# Mutations of a nanobody against a 2Fe-2S ferredoxin-type domain

The nanobody covers a surface made mostly of loops on a 2Fe-2S ferredoxin-type domain-containing protein from Actinomycetes. The site includes a cysteine-rich loop, two phenylalanines and a short helical stretch bearing charged side chains. All complexes described here are computed models, and the binding outcomes are predictions drawn from them, not measurements.

Target sequence: MPRFRLRRPEPAPAASSEGRFEVELRRSGRTVAVPPGVTVLDAIRARGVEIESMCRSGICGSCQTRVLAGRVEHRDGFLTEEERERFMTPCVSRAPAGERIVLDL

Starting nanobody sequence: QVQLVESGGGLVQAGGSLRLSCAASGFTFSINRMHWYRQAPGKEREWVAAINAKTGGTHYADSVKGRFTISRDNAKNTVYLQMNSLKPEDTAVYYCNVMAIDDGDRVEHYWGQGTQVTVSA

Folding the sequences together gives this model.
Amino acid sequence: MPRFRLRRPEPAPAASSEGRFEVELRRSGRTVAVPPGVTVLDAIRARGVEIESMCRSGICGSCQTRVLAGRVEHRDGFLTEEERERFMTPCVSRAPAGERIVLDL
Amino acid sequence: QVQLVESGGGLVQAGGSLRLSCAASGFTFSINRMHWYRQAPGKEREWVAAINAKTGGTHYADSVKGRFTISRDNAKNTVYLQMNSLKPEDTAVYYCNVMAIDDGDRVEHYWGQGTQVTVSA
């Protein structure tokens, strides 16, 4: 049986392999921050920008959105490699930490 | 003019089947995806099923998987939703949605007016 530790353990932060990045919404003129654990879709909708209802698992394609600039980490299961050059799925895909991507929204 | 015409809705007893159709016409650029959505009274609109117009790949919401089948007639730009083993919770207005991509890569969504499906206990 282990003895008392003299130091109280800090609460672990929520583990995430994701970083914070920014999304510029070109047509609505907004920029939103996307923190770890929050999807691009949810961050965009939290700012009042309309986007089609989604499966939220990257399988339906209804959220497919034109990418105007920036690097995307694609996590969807349905865009072709050619489509990924110009589109992303905000419900599952992200950008690298510190990146700024621009969407046609 | 772009038109989406849904049909096939109606009243059916639980355990029954319906087949919905959505005829898409008037598109001058490429249809990319076709979808079914539904909205029950007092609830948010819910995605149901999708078909990739180019590959034929299909996807379903968990709540309908195994009971509903989306399909497409490529020659007629018509999408179908075969709904089997219907439950009262499937009661909703069902909407067809078409996602098209224009020659500037702009994504456009088009919606039908909806067709009512009512499943009685």
């Amino acid at each position: 049986m282990p003895r008392f530790r003299l130091r109280r353990p800090e609460p672990a932060p929520a583990a995430s392999s994701e970083g914070r990045f920014e999304v510029e919404l070109r047509r609505s003129g907004r920029t939103v921050a996307v923190p770890p654990g929050v999807t691009v879709l949810d961050a965009i909708r939290a700012r009042g920008v309309e986007i089609e209802s989604m499966c939220r698992s990257g399988i339906c394609g209804s959220c497919q959105t034109r990418v105007l600039a920036g690097r995307v980490e694609h996590r969807d299961g349905f865009l072709t490699e050619e489509e990924r050059e110009r589109f992303m799925t905000p419900c599952v895909s992200r950008a690298p930490a510190g990146e700024r991507i621009v969407l046609d929204l | 003019q772009v038109q989406l015409v849904e049909s096939g809705g109606g009243l059916v007893q639980a355990g029954g089947s319906l087949r919905l159709s959505c005829a898409a016409s008037g598109f001058t650029f490429s249809i990319n995806r076709m979808h079914w959505y539904r909205q029950a009274p007092g609830k948010e609109r819910e995605w149901v099923a999708a078909i990739n117009a180019k590959t034929g790949g299909t996807h379903y919401a968990d709540s309908v998987k195994g009971r509903f089948t989306i399909s497409r007639d490529n020659a007629k730009n018509t999408v179908y939703l075969q709904m089997n083993s219907l439950k009262p919770e499937d009661t909703a207005v069902y909407y067809c949605n078409v996602m098209a991509i224009d020659d500037g890569d702009r994504v456009e969504h088009y919606w039908g007016q909806g067709t009512q499906v009512t499943v009685s206990a």

Residues are numbered sequentially along each chain, not by an antibody scheme. Each variant is made from, and compared with, the best design so far, called the reference.

1. Together, N52H, K54R and V107P are predicted to improve binding. In CDR2, neither Asn52 nor Lys54 has a stable contact. His52 lies against target Phe78, Thr80 and Glu83 and hydrogen-bonds to Glu83, while Arg54 forms a salt bridge with target Glu82. In CDR3, Pro107 keeps the valine's contact with target Phe87. Binder Arg33 gains contacts with target Gly61 and Gln64, although binder Arg45 loses its salt bridge to target Glu52. Engaging the helix's acidic side chains plausibly helps, but no mutation is tested alone. All three are carried forward.

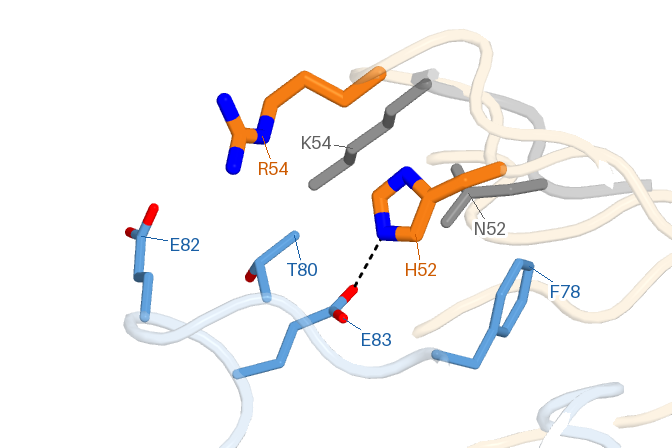
N52H and K54R near target Phe78, Thr80, Glu82 and Glu83, with old side chains in gray, new ones in orange and target residues in blue. Here and below, any dashes link polar atoms that lie close in one sampled model; the discussion ignores those that don't recur across predictions.

2. The combination N32L, A50S, G57P and P107R is predicted to impair binding severely. In the reference, binder Asn32 hydrogen-bonds to target Glu83, and binder Ala50 and Pro107 rest on target Cys60 and Phe87, respectively. Binder Gly57 only grazes target Phe78. The variant cannot be placed reliably on the target, so contacts do not reveal the cause. The reference is kept.

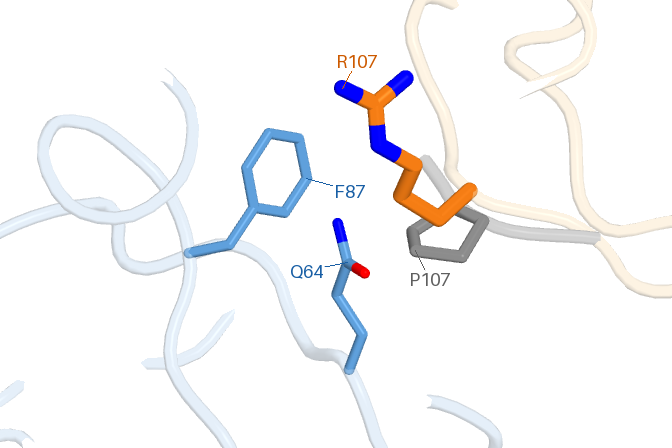
P107R with target Gln64 and Phe87.

3. With F29G, N32L, R33S and I101L, binding is predicted to strengthen greatly. In CDR1, Ser33 keeps the arginine's contact with target Phe78 but gives up its packing against Gly61, hydrogen bond to Gln64 and salt bridge to Glu83. Binder Leu32 also loses a hydrogen bond to target Glu83. Binder position 29 has no lasting contact either way, and Leu101 meets target Phe87 as isoleucine did. These mostly lost contacts do not explain the gain, though removing a bulky arginine might ease crowding or the cost of burying a charge. This variant becomes the reference.

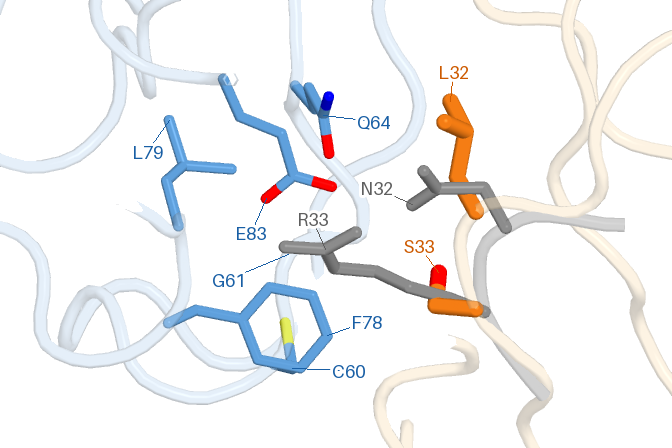
R33S and N32L with target Cys60, Gly61, Gln64, Phe78 and Glu83.

4. A50D with R54K is predicted to weaken binding. Binder Lys54 preserves the salt bridge to target Glu82. Binder Asp50 retains the alanine's contact with target Cys60 and adds Phe78, while framework Tyr37 loses its hydrogen bond to target Ser62. A carboxylate is probably poorly accommodated between cysteine and phenylalanine, making position 50 the likelier cause. Neither mutation is retained.

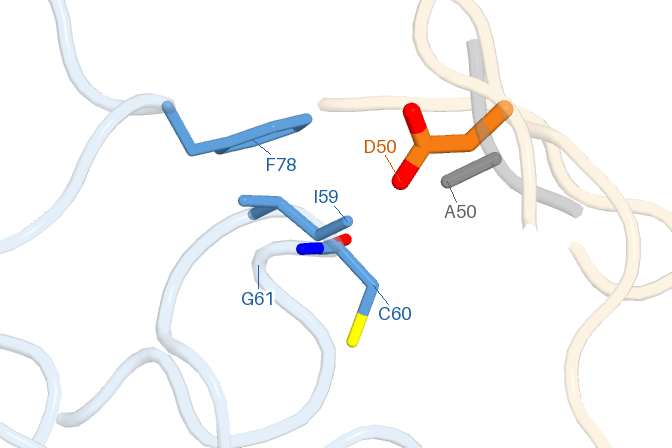
A50D with target Ile59, Cys60, Gly61 and Phe78.

5. Pairing A50G with R106Y is predicted to weaken binding sharply. Binder Gly50 lacks the methyl group that touched target Cys60. In CDR3, Tyr106 still lies against target Arg27 and Asp104; it removes the like-charge pairing with the former but also the salt bridge to the latter. Nearby, binder Gly104 loses its backbone hydrogen bond to target Arg66, and binder Pro107 leaves target Gln64. Either mutation could be responsible, and the reference stands.

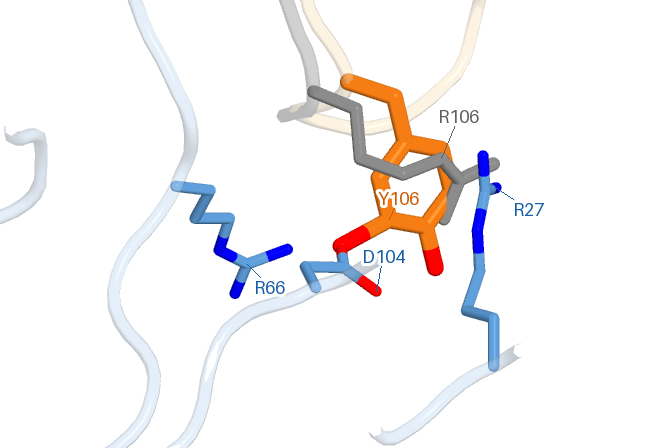
R106Y with target Arg27, Arg66 and Asp104.

6. L32N, H52Y and R54N are jointly predicted to impair binding greatly. They replace binder His52, which contacts target Phe78 and hydrogen-bonds to Glu83, and binder Arg54, the partner of target Glu82, along with the lightly engaged Leu32. A poorer match to the acidic helix is plausible, but the model gives no dependable arrangement in which to check this. The variant is discarded.

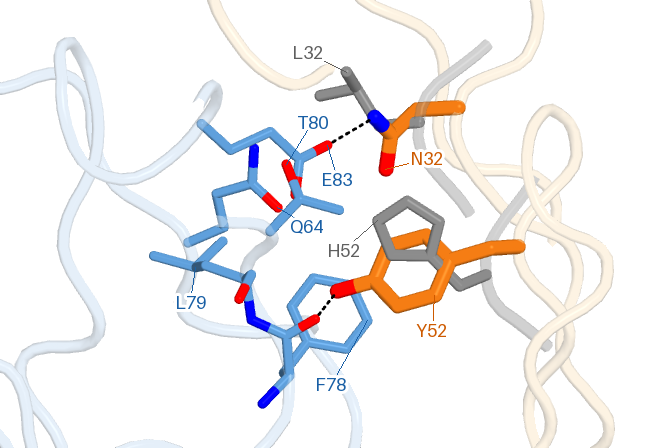
H52Y and L32N with target Gln64, Phe78, Thr80 and Glu83.

7. For S33A, H52I, T55S and R106H, the prediction is much weaker binding. In the reference, binder Ser33 and His52 both meet target Phe78, and binder Thr55 brushes target Thr80. Isoleucine cannot reproduce the histidine's hydrogen bond to target Glu83, and a mostly neutral His106 is a poor substitute for arginine opposite target Asp104. These are chemical inferences only, since the variant's position on the target is uncertain. The reference is unchanged.

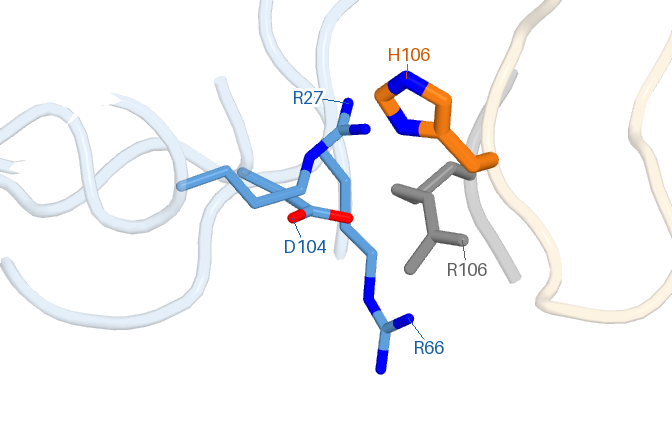
R106H with target Arg27, Arg66 and Asp104.

8. G57L with M99L is predicted to strengthen binding. In CDR2, Leu57 reaches target Phe78, where glycine made no stable contact. In CDR3, Leu99 lies against target Gln64, as methionine did. Binder Ala50 now also touches target Phe78, and binder His59 hydrogen-bonds to the backbone of target Gly77. The gain could reflect fuller coverage of the aromatic ring or a better fit of the less flexible leucine at position 99. Both mutations enter the reference.

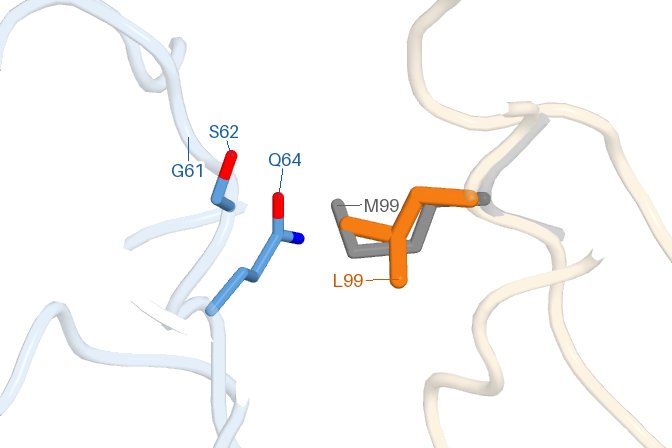
M99L with target Gly61, Ser62 and Gln64.

9. Introducing L32Y, H59V, G104Y and P107V is predicted to impair binding strongly. Binder Tyr32 packs against target Gln64, Glu83 and Phe87, but the other mutations give up contacts. Binder Val59 keeps target Ile59 and adds Cys60 while losing Phe78 and the Gly77 hydrogen bond. Binder Tyr104 loses the backbone bond to target Arg66, which passes to binder Asp105, and binder Val107 keeps target Phe87 but not Gln64. Framework Trp47 also separates from target Ile59. These losses may outweigh the added packing, and nothing is carried forward.

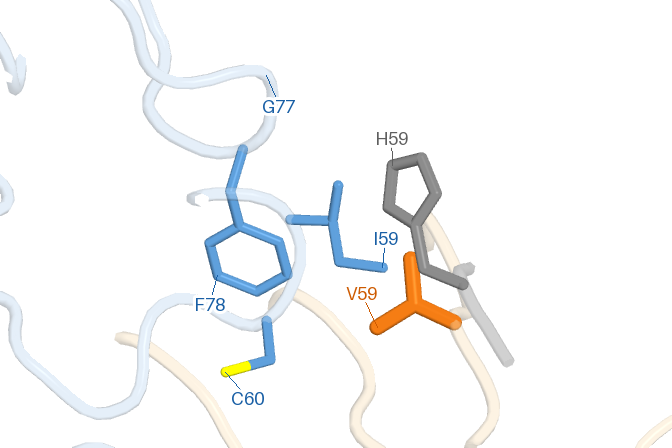
H59V with target Ile59, Cys60, Gly77 and Phe78.

10. With R54H and P107Q, binding is predicted to weaken greatly. Binder His54 loses the salt bridge to target Glu82 and only skims Glu83. Binder Gln107 leaves target Gln64 and Phe87 for Thr65 and a hydrogen bond to the Arg66 backbone. The new polar contact apparently cannot offset the combined loss of a charge pair and the proline's packing. The reference is retained.

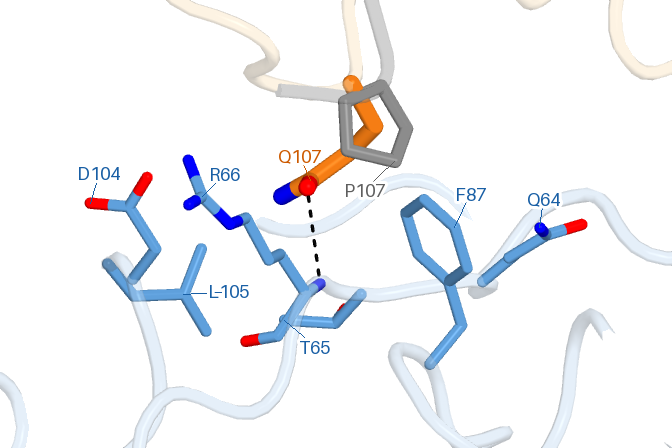
P107Q with target Gln64, Thr65, Arg66 and Phe87.

11. G104Q and D105N are predicted to leave binding essentially unchanged. Binder Gln104 keeps the hydrogen bond to target Arg66, which is made through the backbone. Binder Asn105 loses the salt bridge to target Arg86 and only brushes Arg66 and Phe87. That salt bridge therefore seems to contribute little, unless the glutamine compensates for it. The reference stays in place.

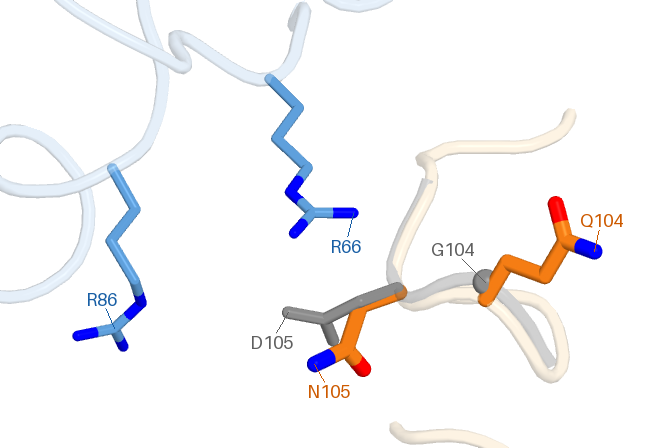
D105N and G104Q with target Arg66 and Arg86.

12. The pair H52A and L99H is predicted to impair binding severely. Binder Ala52 still touches target Phe78 but loses both packing and hydrogen bonding with Glu83. Binder His99 keeps target Gln64, adds Ser62 and hydrogen-bonds to the Gly61 backbone. Meanwhile, binder Tyr37 loses its bond to target Ser62, and binder Ala50 and Leu57 both leave target Phe78. The result fits an important role for His52, although a polar ring at position 99 could also disturb the fit. Neither mutation is adopted.

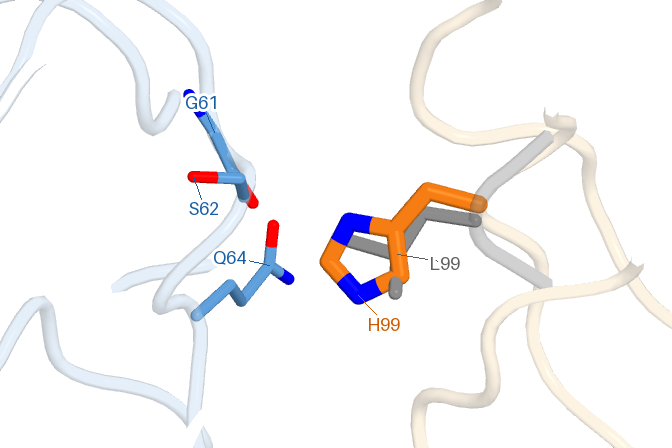
L99H with target Gly61, Ser62 and Gln64.

13. Together, L32H, A50Q, R54K and P107L are predicted to weaken binding sharply. Binder His32 hydrogen-bonds to target Gln64, and binder Gln50 to the backbone of target Ile59 and Gly61. Binder Lys54 keeps its salt bridge, and Leu107 adds target Thr65 to the proline's contacts. However, binder Tyr37, Trp47 and His59 lose their respective interactions with target Ser62, Ile59 and Gly77. Larger side chains may be making new contacts at the expense of established ones. The reference is kept.

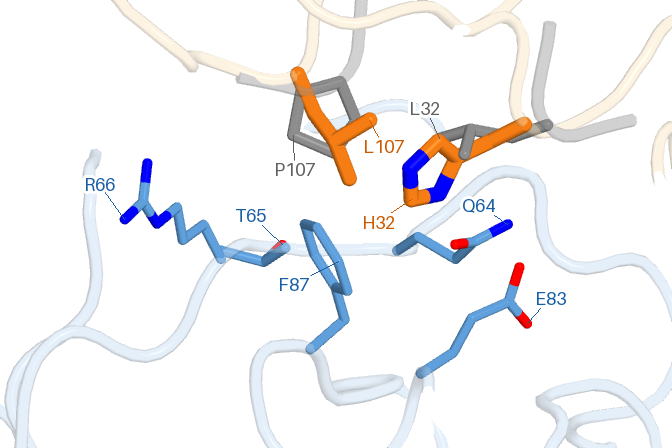
P107L and L32H with target Gln64, Thr65, Glu83 and Phe87.

14. With S30I, R54K and L57S, predicted binding stays about the same. Binder position 30 has no stable contact before or after, and Lys54 still pairs with target Glu82. Binder Ser57 and Ala50 no longer touch target Phe78, and binder His59 loses its bond to target Gly77. The contacts gained in variant 8 thus appear dispensable, which indirectly suggests that Leu99 contributed to that improvement. The reference is not replaced.

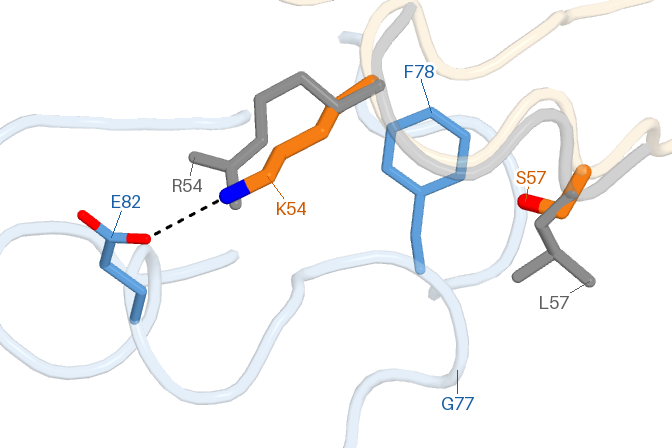
R54K and L57S with target Gly77, Phe78 and Glu82.

15. L32N with R54K is predicted to impair binding. Binder Asn32 hydrogen-bonds to target Gln64 and Glu83, which leucine scarcely reached, and binder Lys54 retains its salt bridge. Binder Ala50 and His59 both lose contact with target Phe78. Because lysine was tolerated in variant 14, Asn32 is the likelier cause; its hydrogen bonds may not repay the cost of shedding water and altering the packing. The variant is set aside.

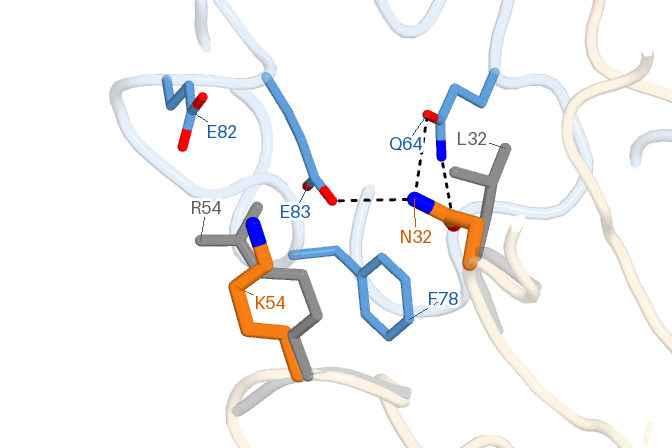
L32N and R54K with target Gln64, Phe78, Glu82 and Glu83.

16. Combining L32W, A50P, L99F and G104D is predicted to weaken binding greatly. Binder Trp32 packs against target Gln64, Glu83 and Phe87 and hydrogen-bonds to Gln64, while binder Pro50, Phe99 and Asp104 keep their predecessors' contacts. Elsewhere, binder His59, Pro107 and Trp111 lose target Phe78, Gln64 and Glu52, respectively. Two large rings may crowd target Gln64, or proline may distort the binder's strand, but these effects cannot be separated. The reference stands.

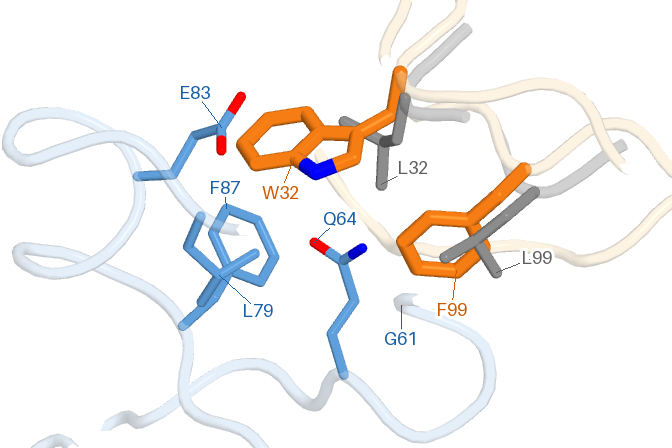
L32W and L99F with target Gly61, Gln64, Glu83 and Phe87.

The best design overall is variant 8, which is predicted to bind far more strongly than the starting nanobody. It carries F29G, N32L, R33S, N52H, K54R, G57L, M99L, I101L and V107P, and its interface is modeled with confidence.

Final sequence: QVQLVESGGGLVQAGGSLRLSCAASGFTGSILSMHWYRQAPGKEREWVAAIHARTGLTHYADSVKGRFTISRDNAKNTVYLQMNSLKPEDTAVYYCNVLALDDGDRPEHYWGQGTQVTVSA

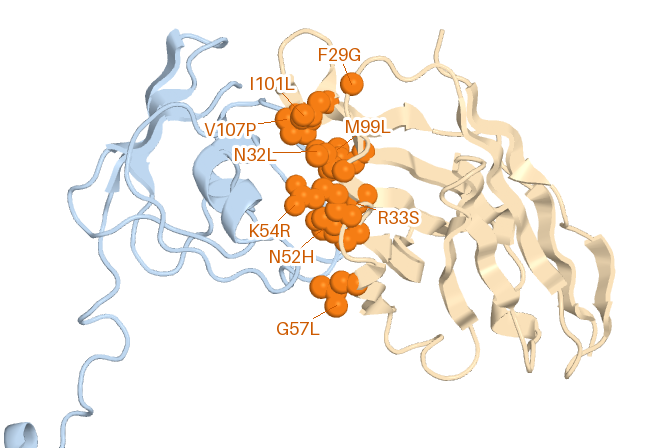
The final complex, with the target in pale blue, the binder in pale orange and side chains that differ from the start as orange spheres.

Against this target, the predictions favor compact packing around the cysteine-rich loop and the two phenylalanines, with polar partners for the acidic helix. On the binder, His35, Tyr37, Trp47 and His109 hold that loop. Small side chains at binder positions 33 and 50, serine and alanine, join His59 against target Phe78, while nonpolar binder Leu99, Leu101 and Pro107 cover target Gln64 and Phe87. The helix is best served by binder His52 opposite target Glu83 and by arginine, or probably lysine, at position 54 opposite target Glu82. Leucine is favored at binder position 32 and arginine at 106, whereas positions 30, 57 and 105 appear more tolerant.

The predictions disfavor variants that replace binder Ala50, His52 or Pro107, remove the positive charge at 54 or 106, or put asparagine or an aromatic ring at 32. They also disfavor extra hydrogen bonds that come at the cost of existing packing. Because every variant combines mutations, each of these preferences is an inference.